The target is a transcription factor domain-containing protein from the fungus Fusarium oxysporum, possibly just one domain of it. Its binding site is mostly helical, with nonpolar patches, charged side chains and some loop residues.

Target sequence: MQRSPHLANAPNRMLLYPKTHREIETVERLDRQLRFWEDSLPDICTYRSPVELPDPRDQRVYVVLHQIILNLVHQAAISTLHRPNAKATIRGNPAAASSSQLSSLKVIHATHSIAHMAADLGRLRLDGYLPSAAVTALIPAILTLITKWKESNSDQARQELMRNIVDCRLALEKLRQVYSGGEYGAHMIRVALGYESTVMQNDKG

The starting design is a 69-residue minibinder that meets this site with two helices: MSEIKKRLMEIIPDLKEVISNRKDDLEEAFKDFKKNGSDDDLIDFLYVFFDLPLLLYLLSFVKAKAKQA

Structure prediction before any mutation:
Amino acid sequence: MQRSPHLANAPNRMLLYPKTHREIETVERLDRQLRFWEDSLPDICTYRSPVELPDPRDQRVYVVLHQIILNLVHQAAISTLHRPNAKATIRGNPAAASSSQLSSLKVIHATHSIAHMAADLGRLRLDGYLPSAAVTALIPAILTLITKWKESNSDQARQELMRNIVDCRLALEKLRQVYSGGEYGAHMIRVALGYESTVMQNDKG
Amino acid sequence: MSEIKKRLMEIIPDLKEVISNRKDDLEEAFKDFKKNGSDDDLIDFLYVFFDLPLLLYLLSFVKAKAKQA
């Protein structure tokens, strides 16, 4: 019979916080349910891109709008769900590292999907028809893109990230014009991009 | 139908737990931003500030769909 009573006192950094483990398991359960829900959707609910976008005057454009709204919320849910676990790699827990890397990829992929849909809405001139809940999808996506833009060393990658940021900000600007809550979100994104505080500009002596 | 309702009902407690944890994260992120005021602290605060309304929207949506099923 082989026993290692000292497994509880092993010196490695495999210390797993019970709350952190529980949070990861909860995220994984919700992720499986979200994938099951996605797989159960009728094909007409699916937004596929790149698809030739219909003429903006075509009534079929409203089918595309509803497909985009559904997929936008879906991608935002993926990103929101996985974001805390994506940051867990900073803690240096090697047992959680592959789960955290997977979560990070899911956040990034969802973010680029949101940016692509924002660009499509702009081309269709449908960005003014988004529900106010789109603010909660767009702002975290913009913040993720800004973070990646700040981290990038490639001029081409930075340019593409900035294009994605602009596409999302244009959609947010339309929401700002309709919903007053969007104006505060747009202001906070400018601060996050490193523009000077308006308070400090007004107080310099 | 019944399988869909069962799955939706299973989601509700997990989603409530995620929401509760994110409320704790919001308090921590606000304290960190207040203490240091860095751009990174602001970004972390904004993430959680906007994540929480989305989660509450999703909980409301799941509850409504479970009632219909």
């Amino acid at each position: 019979m082989q026993r290692s009573p000292h497994l509880a006192n092993a010196p490695n950094r495999m210390l797993l916080y019970p709350k952190t483990h529980r949070e990861i398991e909860t995220v994984e359960r919700l992720d499986r349910q979200l994938r099951f829900w996605e797989d159960s959707l009728p094909d007409i609910c699916t937004y596929r891109s790149p698809v030739e976008l219909p003429d903006p005057r075509d009534q079929r454009v409203y089918v595309v709008l509803h497909q985009i709204i559904l997929n936008l919320v879906h991608q935002a849910a993926i990103s929101t769900l996985h974001r805390p676990n994506a940051k867990a790699t900073i803690r240096g827990n090697p047992a959680a590292a592959s789960s955290s890397q997977l979560s990070s990829l899911k956040v990034i992929h969802a973010t680029h999907s949101i940016a692509h849909m924002a660009a499509d809405l702009g081309r269709l001139r449908l960005d003014g028809y988004l529900p106010s809940a789109a603010v909660t999808a767009l702002i975290p996506a913009i913040l993720t893109l800004i973070t990646k833009w700040k981290e990038s060393n490639s001029d081409q990658a930075r340019q593409e990230l900035m294009r994605n940021i602009v596409d999302c900000r244009l959609a947010l600007e339309k929401l700002r014009q309709v919903y007053s809550g969007g104006e505060y979100g747009a202001h906070m994104i400018r601060v996050a991009l490193g523009y000077e505080s308006t308070v400090m500009q007004n107080d310099k002596g | 139908m019944s399988e869909i309702k069962k799955r939706l009902m299973e989601i509700i407690p997990d989603l409530k737990e995620v929401i509760s944890n994110r409320k704790d994260d919001l308090e921590e992120a606000f304290k960190d931003f207040k203490k240091n005021g860095s751009d990174d602290d602001l970004i972390d605060f904004l993430y959680v500030f906007f994540d929480l309304p989305l989660l509450l929207y999703l909980l409301s949506f799941v509850k409504a769909k479970a009632k219909q099923a």

Every structure and binding outcome here is a prediction, with no experimental measurement behind it.

## Position 50

Is F50Y a stronger binder, a weaker one, or no different? Stronger, by prediction, so it becomes the running best. On the binder's second helix, the new tyrosine rests against target Ile139 and Pro140, just as phenylalanine does. The contacts don't explain the gain.

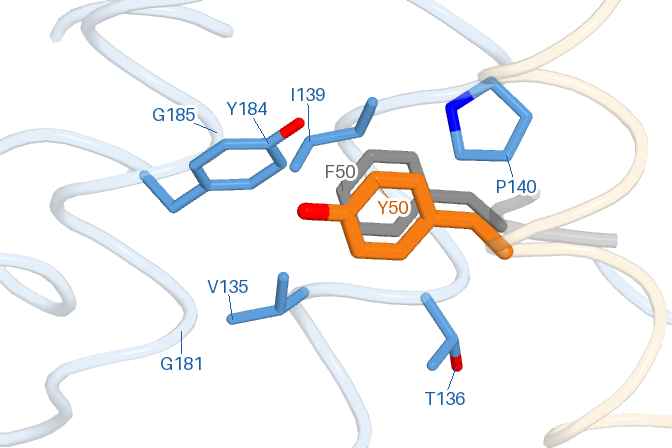
F50Y near target Ile139 and Pro140, with the old side chain gray, the new one orange and target residues blue. The close-ups each come from a single predicted structure, whose polar contacts are dashed; some don't hold up in repeat predictions, and the text doesn't count them.

## Position 41

Does D41E give the target a stronger partner than the running best? No, a far weaker one is predicted. Neither acid holds a steady target contact from this second-helix position, leaving the loss unexplained.

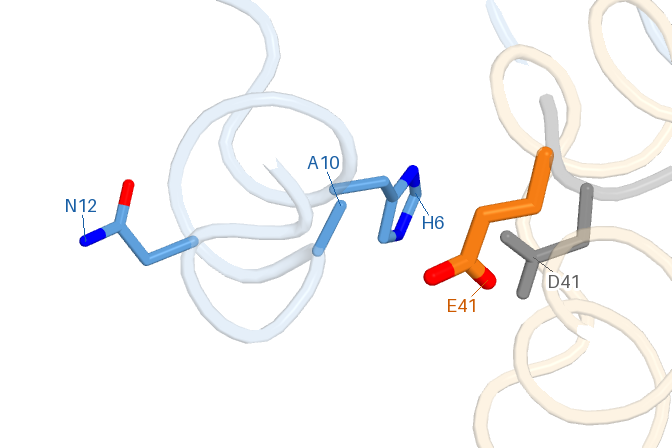
D41E with target His6, Ala10 and Asn12.

## Positions 22 and 42

Does the R22Y, L42Y mutant bind more tightly? No, modelled binding is much weaker. Binder Tyr22 keeps arginine's hydrogen bond to the target's Thr80 backbone, and Tyr42 newly reaches target Met188 and Val191. The binder shifts, though, so the extra bulk may fit poorly.

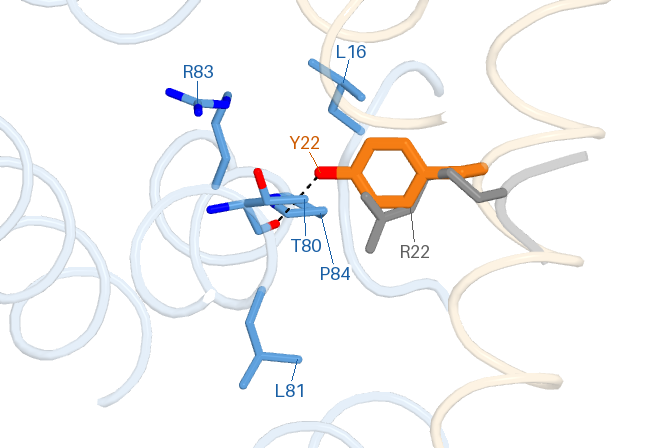
R22Y with target Thr80, Arg83 and Pro84.

## Positions 47, 48, 50 and 55

Where does the Y47S, V48W, Y50E, L55S mutant land relative to the running best? Far below it, with no reliable binding arrangement predicted. The changes remove the rings lying against target Ile139, Pro140 and Leu143, plus the leucine against target Thr80. Small or charged replacements probably cover this largely nonpolar surface badly.

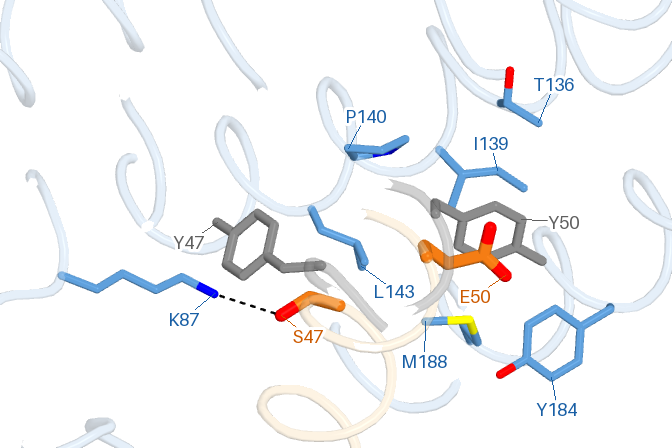
Y50E and Y47S with target Ile139, Pro140 and Leu143.

## Positions 28, 32, 46 and 54

How does the E28W, D32Q, L46W, L54I mutant bind compared with the running best? More weakly, in the model. Binder Trp28 trades a salt bridge to target Arg13 for contact with Leu15, and Gln32 holds no steady contact. Binder Trp46 and Ile54 let go of target Leu143 and Thr80, respectively, and find other neighbours as the pose moves. No single change can be blamed.

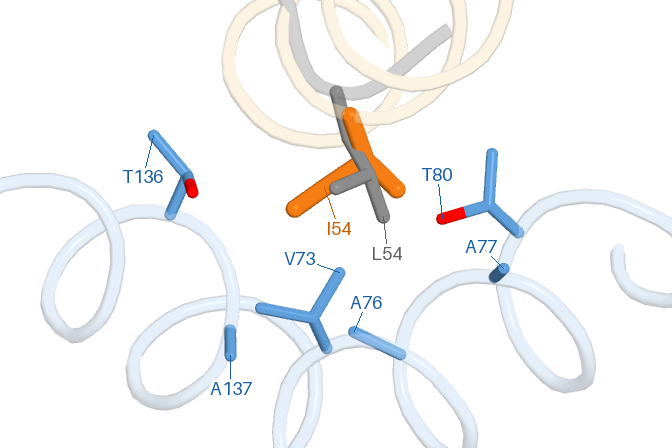
L54I with target Ala76, Ala77, Thr80 and Thr136.

## Positions 17, 25, 29 and 46

Would you expect E17K, D25K, A29S and L46I to help the binder engage? No, together they should hinder it badly. On the first helix, binder Glu17 forms a salt bridge with target Arg22 and a hydrogen bond with Thr26. Lysine loses both and sits near the target's positive Arg29. Repulsion may contribute, outweighing new contacts from binder Lys25 and Ile46.

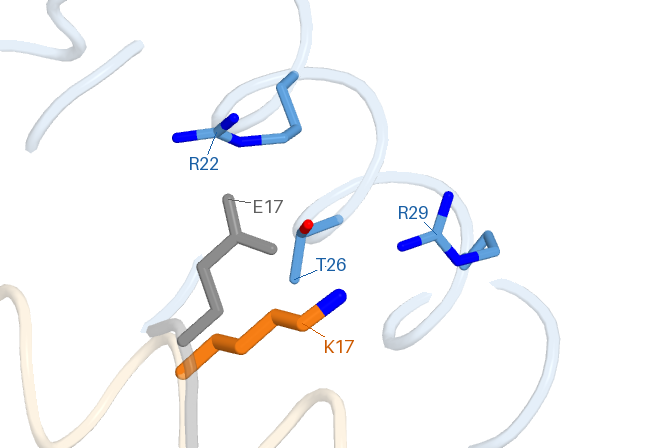
E17K with target Arg22, Thr26 and Arg29.

## Serine at 17

Is E17S stronger, weaker or unchanged? Predicted binding is weaker. Serine appears too short to reach target Arg22 and Thr26. The binder shifts, and its new salt bridges to target Arg13 evidently don't compensate.

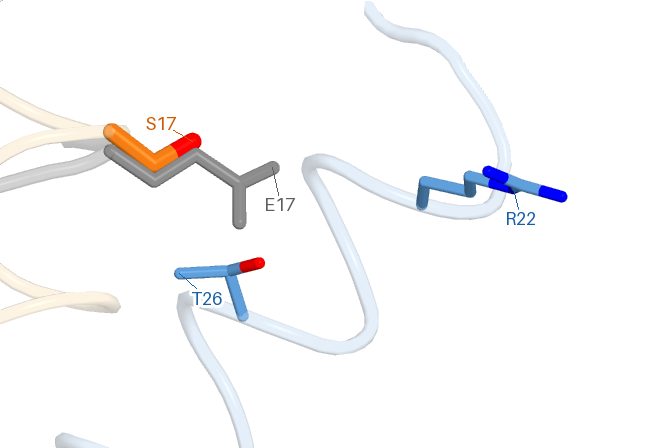
E17S with target Arg22 and Thr26.

## Positions 7, 10, 25 and 54

Do R7K, E10K, D25Y and L54F make a stronger partner? Yes, the prediction improves, and all four are carried forward. Binder Phe54 spreads beyond leucine's contacts with target Ala76 and Thr80 to Val73, Ala77, Thr136 and Ala137, where small side chains plausibly leave room for a ring.

Where aspartate only grazes the target, binder Tyr25 lies against target Leu16 and Pro84 and hydrogen-bonds to target Glu23 and the target's Tyr17 backbone. Binder Lys7 loses arginine's hydrogen bond to target Gln33, while position 10 stays marginal. The rings are likely contributors, but neither is tested alone.

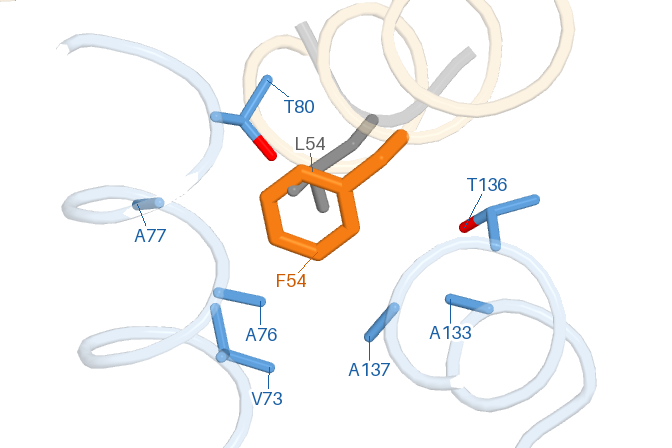
L54F with target Val73, Ala76, Ala77 and Thr80.

## Proline at 17

Does E17P bind more tightly than the running best? No, computed binding is far weaker. The links to target Arg22 and Thr26 vanish, and binder Ile11 and Asn21 lose contacts too. Proline lacks a backbone hydrogen-bond donor, so it may also disturb the first helix.

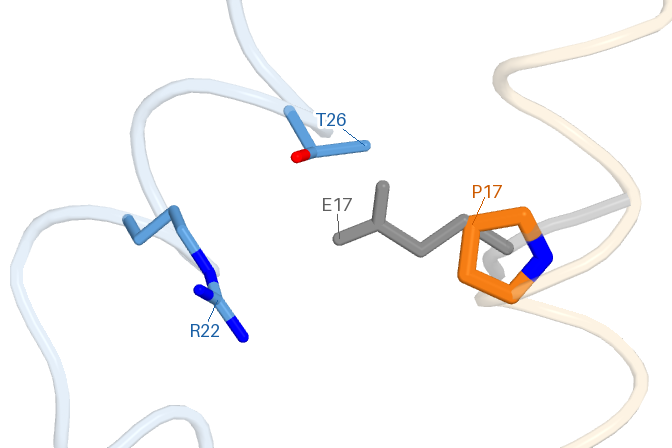
E17P with target Arg22 and Thr26.

## Position 51

Where does D51R land? Far below the running best in predicted binding. Binder Asp51, on the second helix, forms a salt bridge with target Arg83. Arginine instead hydrogen-bonds to the target's Thr80 backbone, and the pose shifts. Reversing the charge probably costs more than that bond returns.

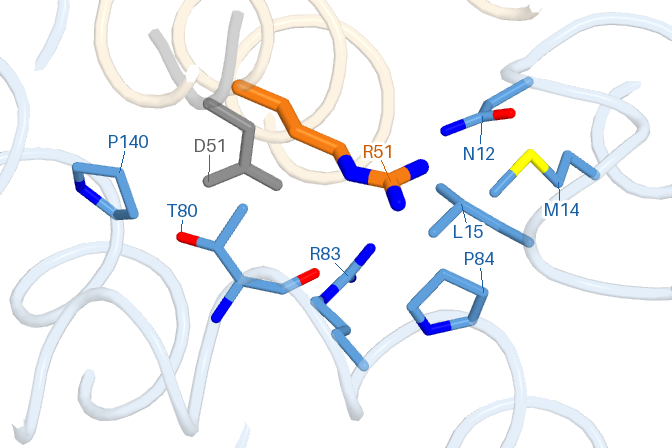
D51R with target Thr80, Arg83 and Pro84.

## Positions 32 and 39

How does the D32Y, D39N mutant compare? It is predicted to bind far more weakly, and settles into no trustworthy pose. In the running best, binder Asp32 touches target Leu15 and Asp39 has no steady partner. Both changes remove negative charge, but these sparse contacts can't account for the drop.

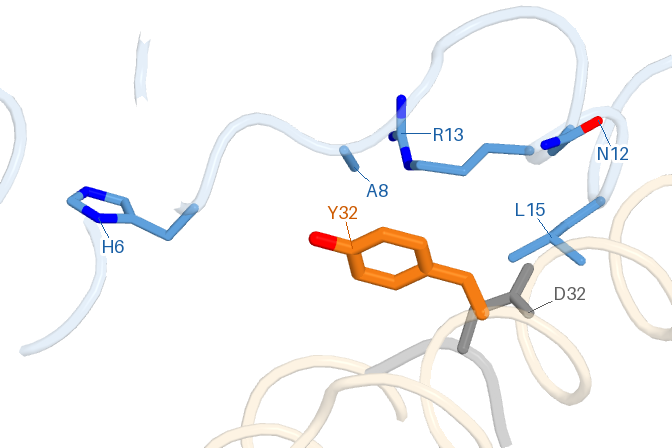
D32Y overlaid on the earlier design's pose, with target Arg13 and Leu15.

## Positions 17 and 25

Should E17Q with Y25I help engagement? No, it seems unaffected in the model, and the running best stays. Binder Gln17 loses the salt bridge but still hydrogen-bonds to target Thr26. Binder Ile25 gives up tyrosine's contacts and meets target Lys19. Neither the bridge nor the ring looks essential, though gains elsewhere, including a salt bridge from binder Arg22 to target Glu23, may compensate.

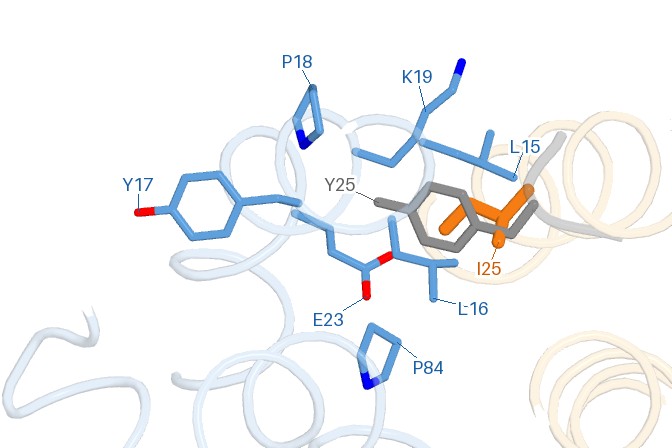
Y25I with target Leu16, Lys19 and Pro84.

## Positions 17 and 39

Is the E17Y, D39E mutant stronger, weaker or the same? Stronger by prediction, making it the new running best. Binder Tyr17 swaps glutamate's polar bonds for a ring lying along target Arg22, Glu23 and Thr26. Binder Glu39, a carbon longer than the unpartnered aspartate, forms a salt bridge with target Lys150. Either change, or both, could drive the gain.

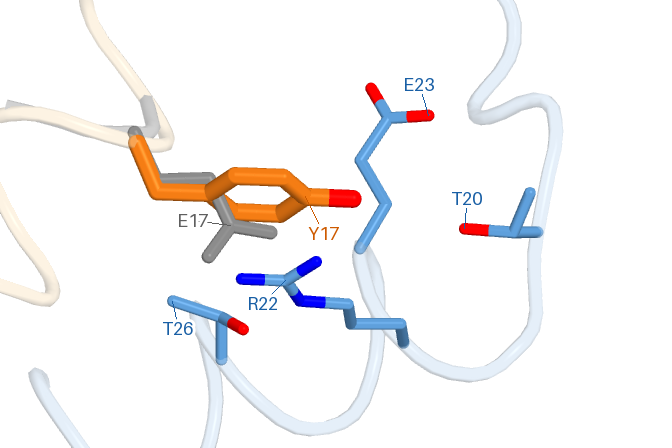
E17Y with target Arg22, Glu23 and Thr26.

## Position 48

Does V48P offer the target a stronger partner? No, a much weaker one is predicted, with no dependable docking. Binder Val48 only brushes target Leu16, so the likelier cause is proline distorting the second helix beside Tyr47.

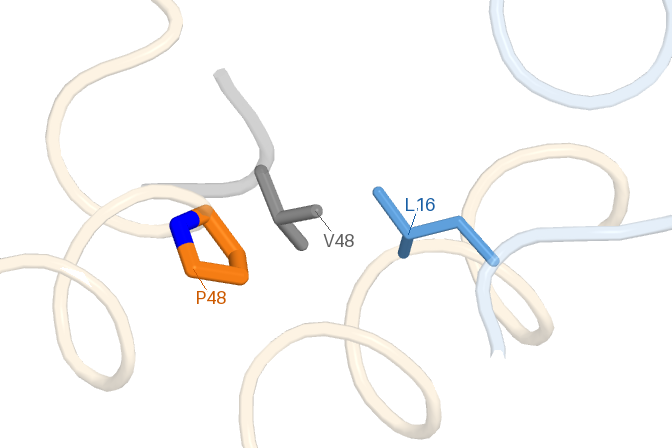
V48P overlaid on the earlier design's pose, with target Leu16.

## Positions 47 and 57

Does the Y47T, Y57W mutant bind more tightly? No, modelled binding is weaker. Binder Thr47 still touches target Arg83 and Pro140, but loses tyrosine's contact with Leu143 and its hydrogen bonds to the Leu143 and Thr144 backbone. Binder Trp57 keeps the same neighbours, target Val73 and Ala133, so the shortened side chain at 47 is the likelier cause.

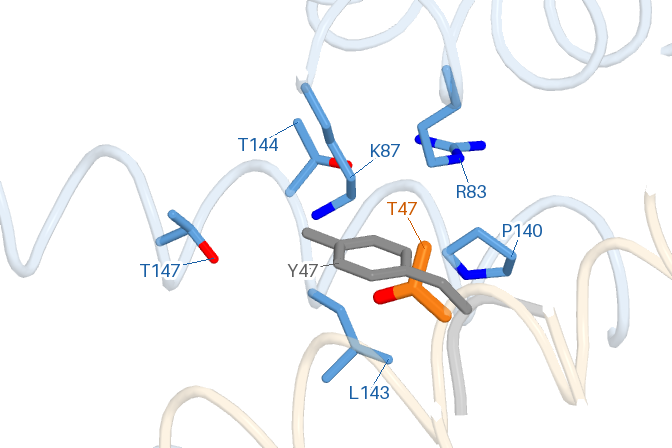
Y47T with target Arg83, Pro140, Leu143 and Thr144.

## Position 6

Where does K6R land relative to the running best? On par in the prediction, so it isn't kept. This first-helix position keeps its positive charge and has no steady target contact either way.

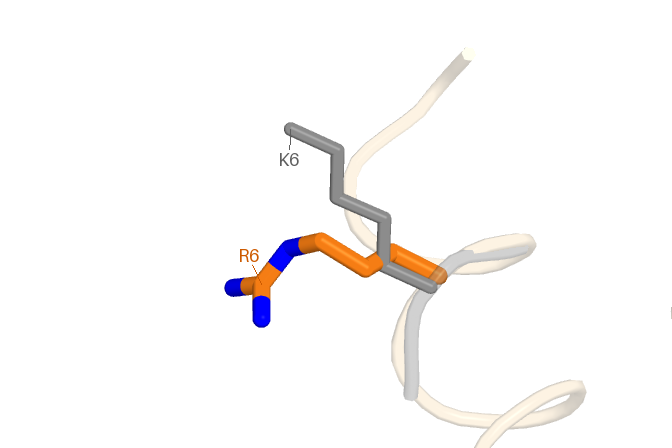
K6R, with no target residue close enough to draw.

## Position 21

How does N21V bind compared with the running best? About equally well, by computation, so asparagine stays. Valine drops the hydrogen bond to target Glu23 but still leans against that residue, suggesting the bond is dispensable.

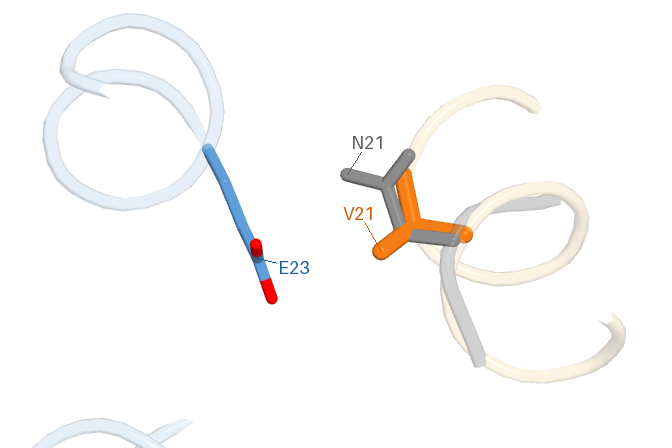
N21V with target Glu23.

## Positions 8, 21, 40 and 44

Would you expect L8I, N21D, D40N and D44T to help? No, they should greatly hinder engagement. Binder Ile8 keeps the contact with target Trp37, but Asp21 puts negative charge beside target Glu23. Replacing binder Asp40 and Asp44 removes salt bridges to target Arg13 and, from 44, Lys87. Poorer charge matching is a plausible cause, though no change is isolated.

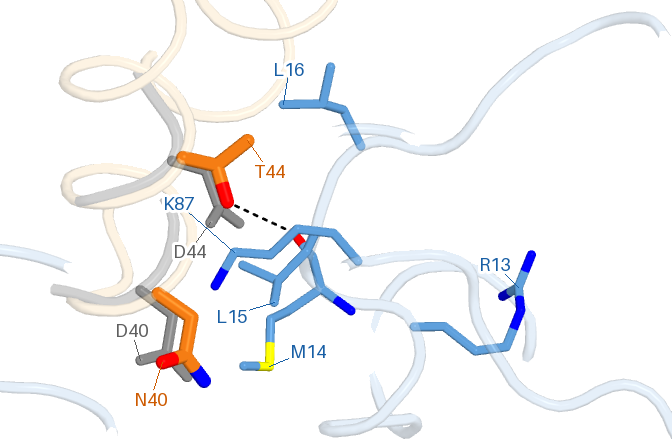
D44T and D40N with target Arg13, Leu15, Leu16 and Lys87.

## What this target wants

The overall best carries R7K, E10K, E17Y, D25Y, D39E, F50Y and L54F. It is predicted to bind far better than the start, with a confidently modelled interface.

Final sequence: MSEIKKKLMKIIPDLKYVISNRKDYLEEAFKDFKKNGSEDDLIDFLYVFYDLPFLLYLLSFVKAKAKQA

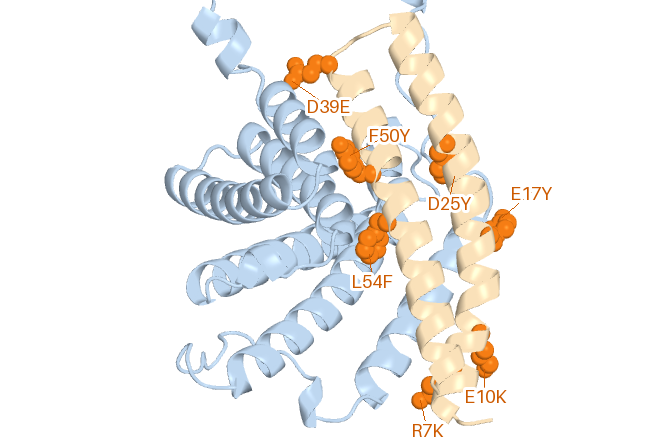
The final complex, with the target pale blue, the binder pale orange and side chains that differ from the start as orange spheres.

The predictions favor aromatic side chains along the binder's second helix: tyrosines at 47 and 50 around target Pro140, and phenylalanine at 54 over target Ala76 and Ala77. Only the tyrosine at 50 is shown to help on its own. On the first helix, position 17 seems to need a side chain that reaches target Thr26 without bringing positive charge. Tyrosine serves there and at 25, while 6 and 21 tolerate some variation.

The models also favor acids facing the target's positive residues: binder Asp51 at Arg83 most clearly, with Glu39 at Lys150, Asp40 at Arg13 and Asp44 at Arg13 and Lys87. They argue against helical prolines, like charges side by side, shrinking binder Tyr47, and lengthening binder Asp41, even though it has no steady target contact.